We start from an 81-residue helical minibinder: SREELLEAARRAKRKRLERAESEEEAEDIRNIYSFLTDAAERGSENALSALTTYRGNPGQDVSDMAASALKAATDASYLFQ

It lays its second and fourth helices against our target, a HEPN domain-containing protein from Psychrobacter: MSVSNSDLEGAAARLFPQPEMIIDEATQRACVNRKYYITYHCLLSIIEEHFPSYDMSNEGMFGNTGSHNRVYLVFDDIYKNTKCKNAQRLSIKFTNFLSKRHKADYALNEDFSEFDYKQALKFAIDIPELADNIAEVQKQKAI

Backbone model:
Amino acid sequence: MSVSNSDLEGAAARLFPQPEMIIDEATQRACVNRKYYITYHCLLSIIEEHFPSYDMSNEGMFGNTGSHNRVYLVFDDIYKNTKCKNAQRLSIKFTNFLSKRHKADYALNEDFSEFDYKQALKFAIDIPELADNIAEVQKQKAI
Amino acid sequence: SREELLEAARRAKRKRLERAESEEEAEDIRNIYSFLTDAAERGSENALSALTTYRGNPGQDVSDMAASALKAATDASYLFQ
């Protein structure tokens, strides 16, 4: 591995030091893209380290449904098996963030509103926090 | 019409928020409806179906709504790859 998740966070912080102050829509869309992928890789790392029974390949339990989709499917399955409400909350928030990132990347003829941007920034904070809580609960069960 | 369904969804969301027993539940409701309405506006038929199901059933458990939203996301996500 040539870069860590922390390296990606550092790079984004250097590129977008004050994301709430960005008013240029194209810059906002780029910021959302970077924060989304940092969040995505954070979740993949949590799954690999704390929930390794989930095979995230096309051959795994969720099949060829898309690498991004399998992330929220994992956290929904964690909720179904453990009733951890934070896992269900994470799954919904991540699904929303994926939708916002897709809009930011591809919907160039649609308005990416101030609401869209603020919501995406909130997901970038909330989702890693939920993931850390879920991982902490999982670690306690293992000991 | 799609417009009438989305307006009904906004009314249903407000009614559910009035019944929410915690800020955590209210946030869950807001996120579920935010996703479903965004997906429906972008053409997801499963998101429209989910909104229809929950417009007239304000006592339905938030967890059941979340499950329906995630099912709708699977269909919408083919557009997001």

All the structures are predicted, and the effect of each change is inferred from those models rather than measured.

On the binder's second helix, Glu27, Asp28 and Asp38 pair with positively charged target residues, while Phe35 rests on the target's Thr95, Asn96 and Ser99. On its fourth helix, Ala66 and Leu70 meet the target's Ile92. This is our initial working design.

The first trial combines Asp28Lys, Asn31Leu, Ser63Tyr and Phe80Gln. The old residues meet, respectively, the target's Arg89; Asn96 and Phe123; Tyr79, Lys85 and Gln88; and Ser99 and His102. The variant shows greatly reduced predicted binding. It cannot be placed reliably, so repulsion between the new lysine and target Arg89 is only one possible cause.

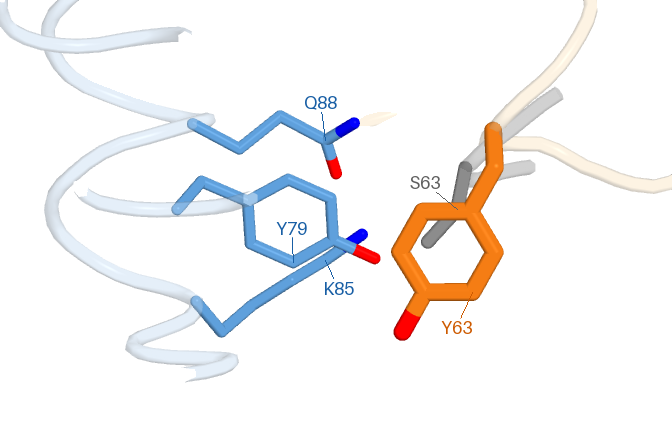
Ser63Tyr is overlaid on the earlier pose near target Tyr79, Lys85 and Gln88, with the old side chain gray, the new one orange and target residues blue. Here and below, any dashes link polar atoms that lie close in one sampled model; a bond that most other predictions lack is treated as absent in the text.

Next come Glu24Asp, Asp38Gln, Leu79Lys and Phe80His. Glu24 rests on target Arg89, Asp38 pairs with target Lys100, and Leu79 and Phe80 both contact target His102. Here the changes lower predicted binding. The pose is uncertain, and we cannot single out a cause.

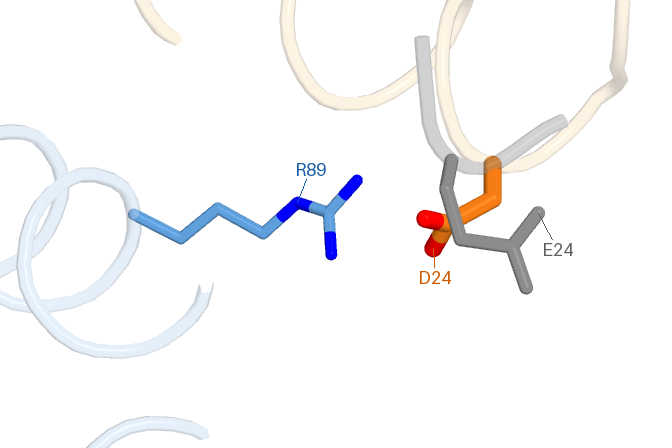
Glu24Asp is overlaid on the earlier pose beside target Arg89.

Now take Asn31Asp alone. The asparagine lies against target Phe123 and makes a backbone hydrogen bond with target Asn96. Carrying this change, the binder is predicted to bind far better, and it becomes the working design. Asp31 keeps the hydrogen bond and trades the aromatic contact for a salt bridge to target Lys93. With size nearly unchanged, charge pairing probably explains the gain.

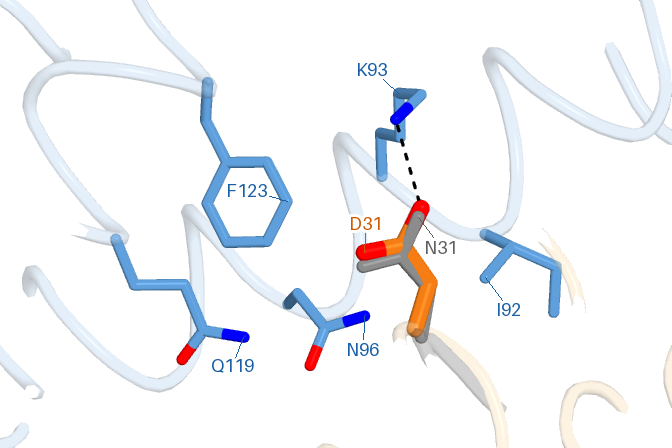
Asn31Asp appears with target Ile92, Lys93, Asn96, Gln119 and Phe123.

Thr53His changes a third-helix residue that has no lasting contact with the target. The variant shows essentially unchanged predicted binding. Histidine finds no partner either, and we keep threonine.

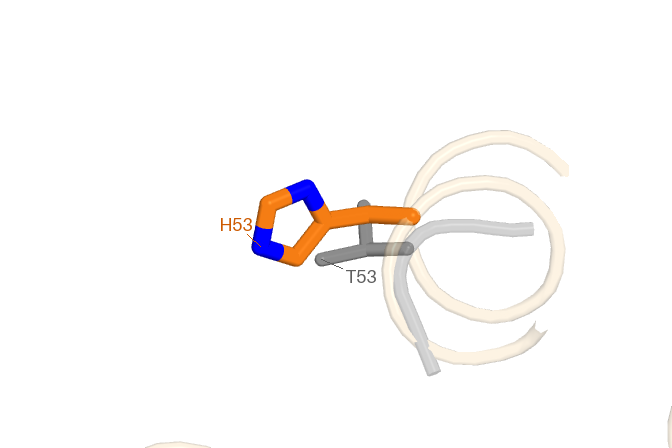
Thr53His is shown with no target residue near enough to draw.

Ala69Pro replaces a fourth-helix alanine that grazes target Ile92. Here the change sharply lowers modelled binding. That touch disappears, and the binder's Leu70 leaves target Asp76 and Ser91 for target Tyr72. Proline lacks the backbone hydrogen a helix relies on, so it probably distorts this stretch.

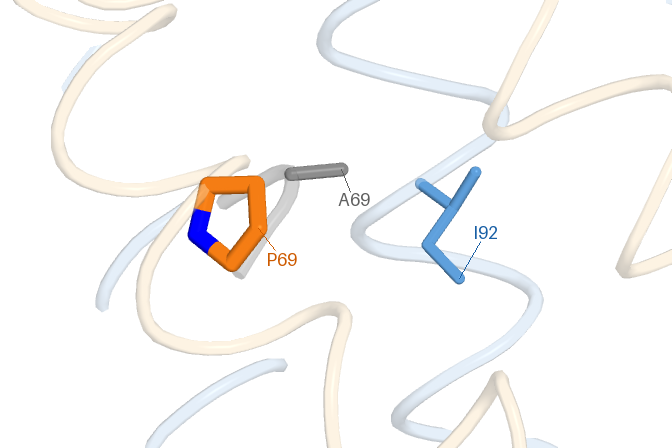
Ala69Pro appears beside target Ile92.

One turn earlier, Ala66Val replaces the alanine resting on target Gln88 and Ile92. With valine, the binder is expected to bind about as well as the working design, which stays. Val66 holds only target Gln88, and the scattered gains and losses elsewhere may cancel.

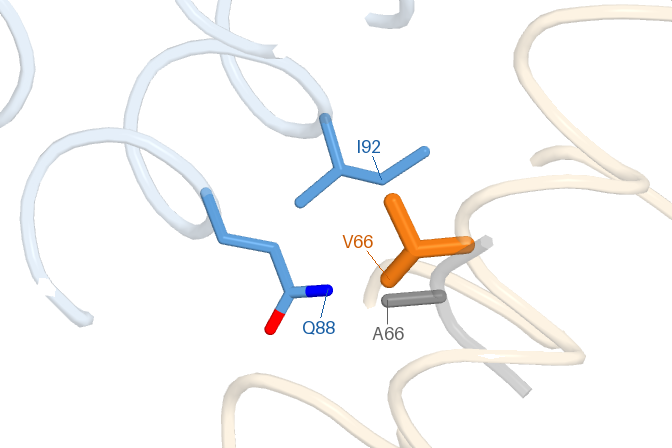
Ala66Val appears with target Gln88 and Ile92.

Our next trial joins Glu27Ile, Asp28Arg, Asp31Asn and Ala67Pro. Between them, the acids pair with target Arg89, Lys93 and Lys122, while Ala67 brushes target Gln88. The variant shows much weaker predicted binding, with no dependable pose. Lost charge pairing and a proline within the helix are both plausible reasons.

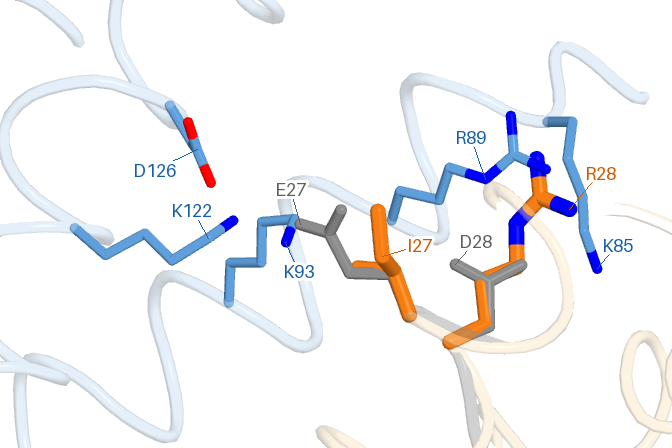
Asp28Arg and Glu27Ile are overlaid on the earlier pose near target Lys85, Arg89, Lys93, Lys122 and Asp126.

Ala66Pro returns us to the alanine against target Gln88 and Ile92. Here proline greatly lowers computed binding. It makes no stable contact, and the binder's Ser63 loses its hydrogen bond to target Tyr79. Some contacts form elsewhere, but a disturbed helix again seems likely.

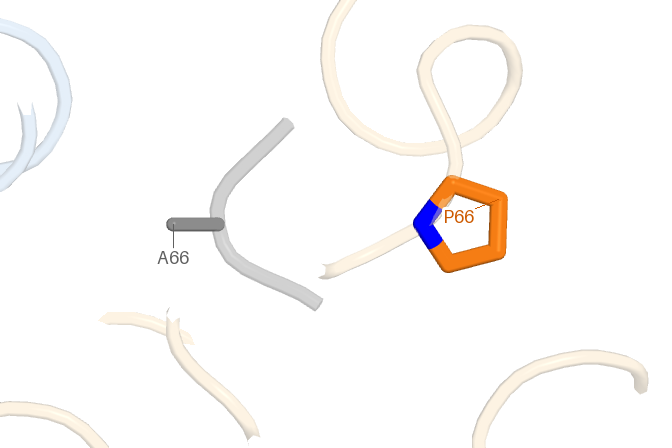
Ala66Pro is shown with the old binder overlaid on the new pose and no target residue in range.

What about Ala66Ile, at that same spot against target Gln88 and Ile92? Carrying isoleucine, the binder improves in predicted binding, and the change joins the working design. Ile66 keeps both partners, and the binder's Asp31 now also leans on target Ile92. Isoleucine probably covers more of this patch than alanine or the shorter valine can.

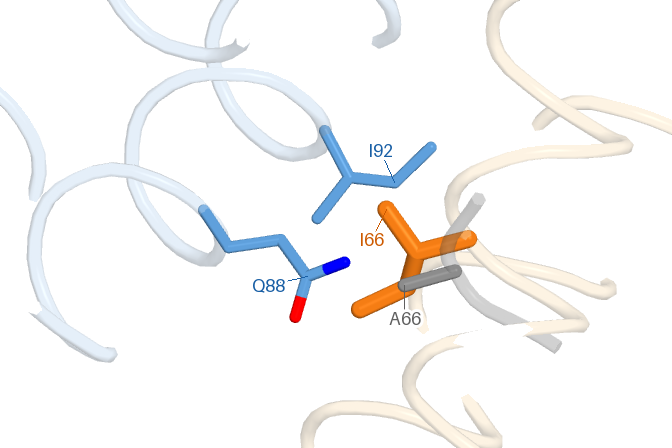
Ala66Ile appears with target Gln88 and Ile92.

Arg11Glu reverses a charge on the first helix, at a position with no regular target partner. The variant shows about the same predicted binding. Glutamate also stays out of the interface, and arginine remains.

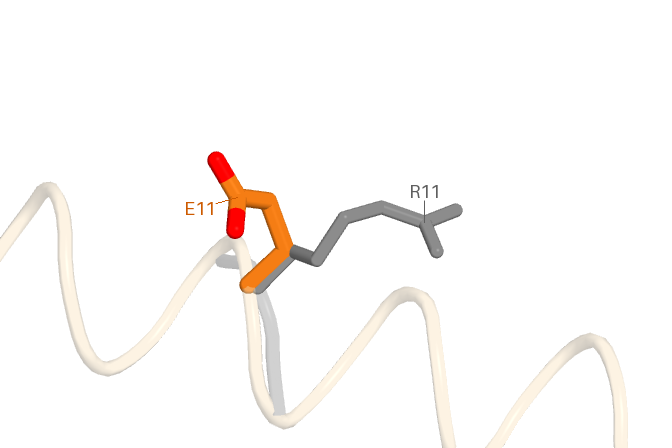
Arg11Glu is shown without any nearby target residue.

Ala67Gly removes the methyl group from a residue that only skims target Gln88. Here the change lowers predicted binding severely. That light contact goes, along with the backbone hydrogen bond between binder Ser63 and target Gln88. Those losses seem small for such an effect, so perhaps flexible glycine loosens the helix.

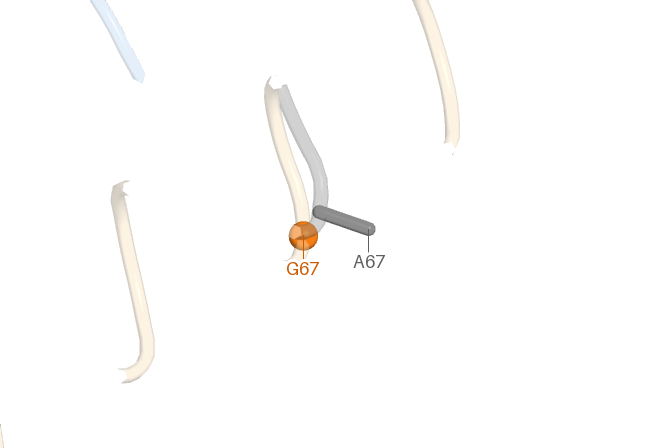
Ala67Gly is shown with no target residue close enough to include.

Now consider Ile32Val, Asp38Glu, Gln60Met and Thr74Lys. Ile32 grazes target Ile92, Asp38 pairs with target Lys100 but sits near target Asp116, Gln60 lies unengaged in a loop, and Thr74 hydrogen-bonds to target Tyr72. With these changes the binder is predicted to bind better, and all four enter the working design.

Glu38 keeps the salt bridge, adds a hydrogen bond to target Ser99 and escapes the like charge. Val32 and Met60 behave much as their predecessors did, Lys74 keeps only the backbone bond, and the binder's Ser34 gains a bond to target Asn96. Glutamate's longer reach is an appealing explanation, but this trial does not isolate it.

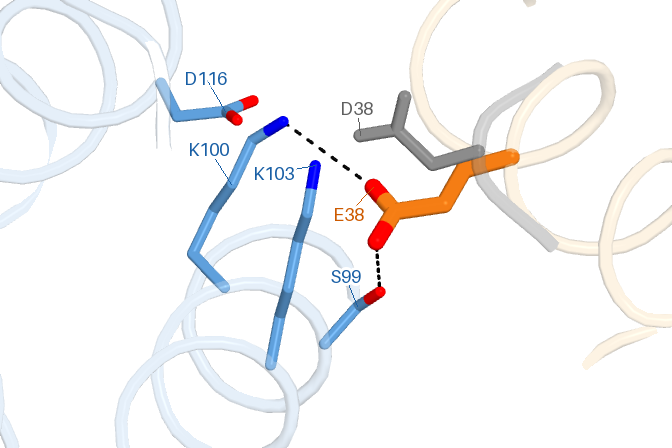
Asp38Glu appears with target Ser99, Lys100, Lys103 and Asp116.

Then we have Phe35Met, Glu38Gln, Ala73Gly and Phe80Asn. The old residues meet, in order, the target's Thr95, Asn96 and Ser99; Ser99 and Lys100; Tyr72; and Ser99 and His102. The variant shows strongly reduced modelled binding. Met35 and Asn80 find partners, but Gln38 forms no salt bridge and Gly73 no longer nestles against target Tyr72. Either loss could contribute, as could removing the aromatic rings.

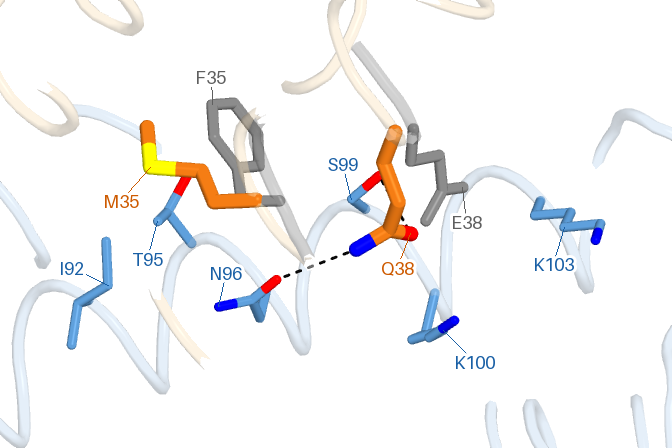
Phe35Met and Glu38Gln appear with target Ile92, Thr95, Asn96, Ser99, Lys100 and Lys103.

Another trial brings Glu27Ile, Ser34Arg, Leu70His and Phe80Gln. Glu27 pairs with target Lys93 and Lys122, and Ser34 bonds to target Asn96 and Gln119. Leu70 covers target Asp76, Ser91 and Ile92, and Phe80 covers target Ser99 and His102. Here the changes cut predicted binding sharply. His70 and Gln80 make new hydrogen bonds, but Ile27 forms no salt bridges, Arg34 loses serine's bonds, and His70 misses target Ile92. The new contacts apparently cannot make up the difference.

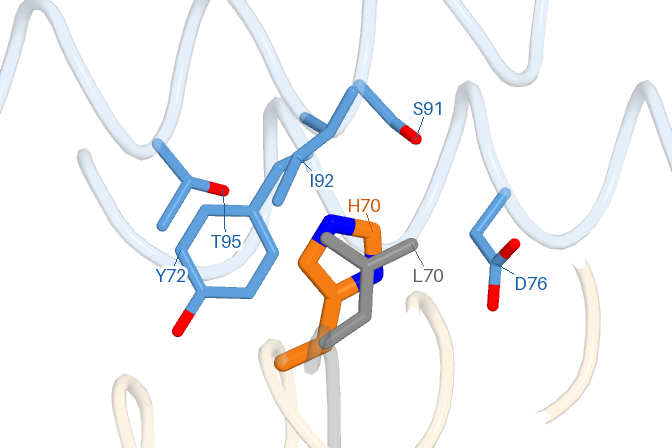
Leu70His appears with target Tyr72, Asp76, Ser91, Ile92 and Thr95.

We move to Asp31Leu, Ser34Asn, Ile66Thr and Phe80Thr. These replace the salt bridge to target Lys93, hydrogen bonds to target Asn96 and Gln119, and packing against target Gln88, Ile92, Ser99 and His102. Carrying them, the binder is heavily impaired in predicted binding. The pose shifts: Leu31 packs without pairing a charge, Thr66 meets target Tyr72 and Ile92, and Asn34 and Thr80 disengage. The damage may well be shared.

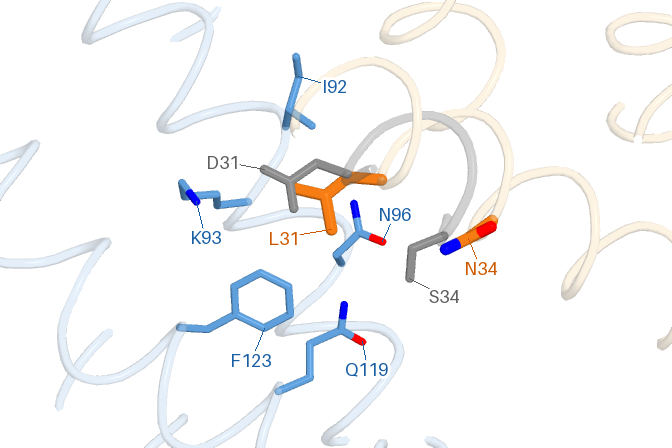
Asp31Leu and Ser34Asn appear with target Ile92, Lys93, Asn96, Gln119 and Phe123.

Asp28Glu lengthens the acid paired with target Arg89. The variant shows little change in expected binding, so aspartate stays. Glu28 keeps that pairing and also reaches target Lys85, which suggests that either acid serves and that an extra salt bridge need not help.

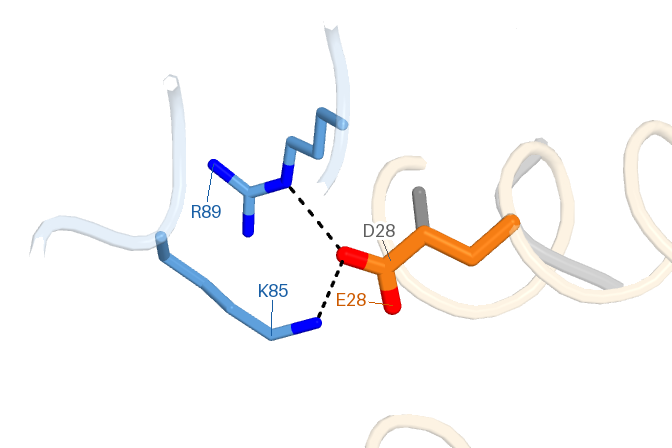
Asp28Glu appears with target Lys85 and Arg89.

Phe80Val removes the ring lying on target Ser99 and His102, at the end of the binder's fourth helix. Here the change keeps predicted binding roughly steady, and we retain phenylalanine. Val80 merely brushes target Thr65 and Asn69, while binder Glu38 gains a salt bridge to target Lys103. The ring may be dispensable, or its loss may be offset.

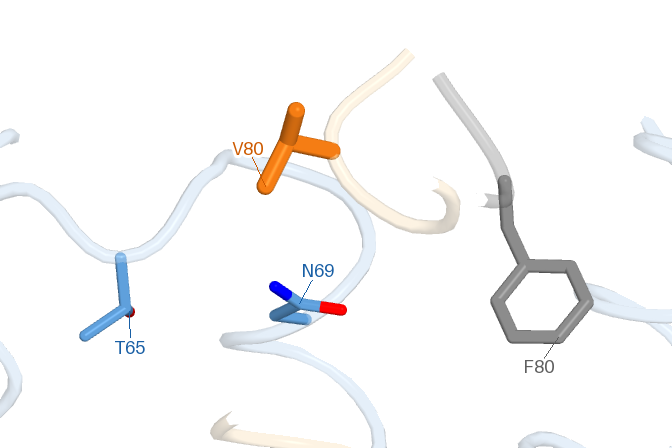
Phe80Val appears near target Thr65 and Asn69, with the old binder overlaid on the new pose.

Now take Glu24Arg, Ile66Leu, Leu70Lys and Lys74Leu. The old residues contact, respectively, the target's Arg89; Gln88 and Ile92; Asp76, Ser91 and Ile92; and Tyr72. With these, the binder falls far below the working design in predicted binding. Leu66 keeps its partners and Leu74 finds target Leu73, but Arg24 faces a like charge in target Arg89. Lys70 pairs with target Asp76, yet leaves target Ile92 and approaches target Lys80. Repulsion and lost nonpolar packing are likely contributors.

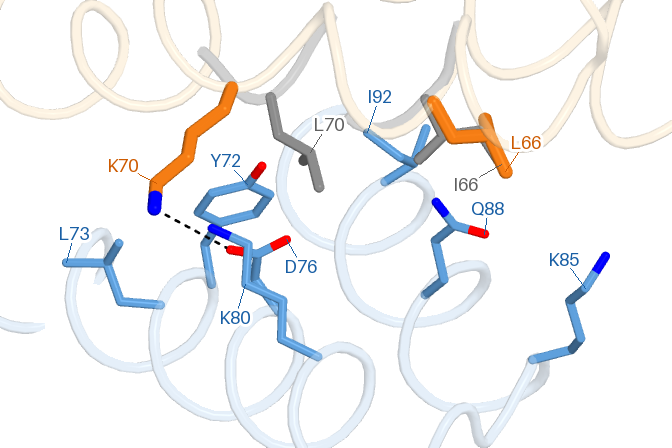
Leu70Lys and Ile66Leu appear with target Tyr72, Leu73, Asp76, Lys80, Lys85, Gln88 and Ile92.

The best design therefore carries Asn31Asp, Ile32Val, Asp38Glu, Gln60Met, Ala66Ile and Thr74Lys. Its interface is confidently modelled, and it is predicted to bind far better than the start.

Here is its sequence: SREELLEAARRAKRKRLERAESEEEAEDIRDVYSFLTEAAERGSENALSALTTYRGNPGMDVSDMIASALKAAKDASYLFQ

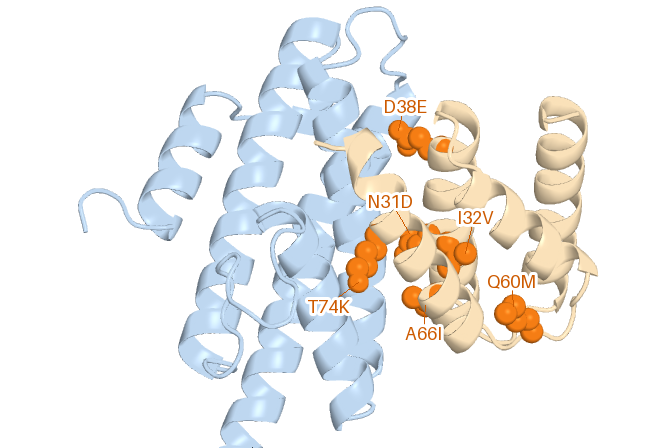
The final complex shows the target in pale blue and the binder in pale orange, with side chains changed from the start as orange spheres.

So what does this target want? Along the binder's second helix, the predictions favor acids facing the target's positive charges. The clearest case is Asp31 opposite target Lys93. Either acid suits position 28, opposite target Arg89. Glu27, Glu38, a small hydrogen-bonding Ser34 and an aromatic Phe35 complete that face, although they change only in combinations.

Along the binder's fourth helix, the predictions favor nonpolar cover for target Ile92, with isoleucine at 66 and, less certainly, leucine at 70. Binder positions 11, 53 and 80 tolerate the single changes tried. The models argue against proline at 66 or 69, glycine at 67, and probably positive charges facing target Arg89. Even an alanine that hardly meets the target can matter, most likely by holding its helix in shape.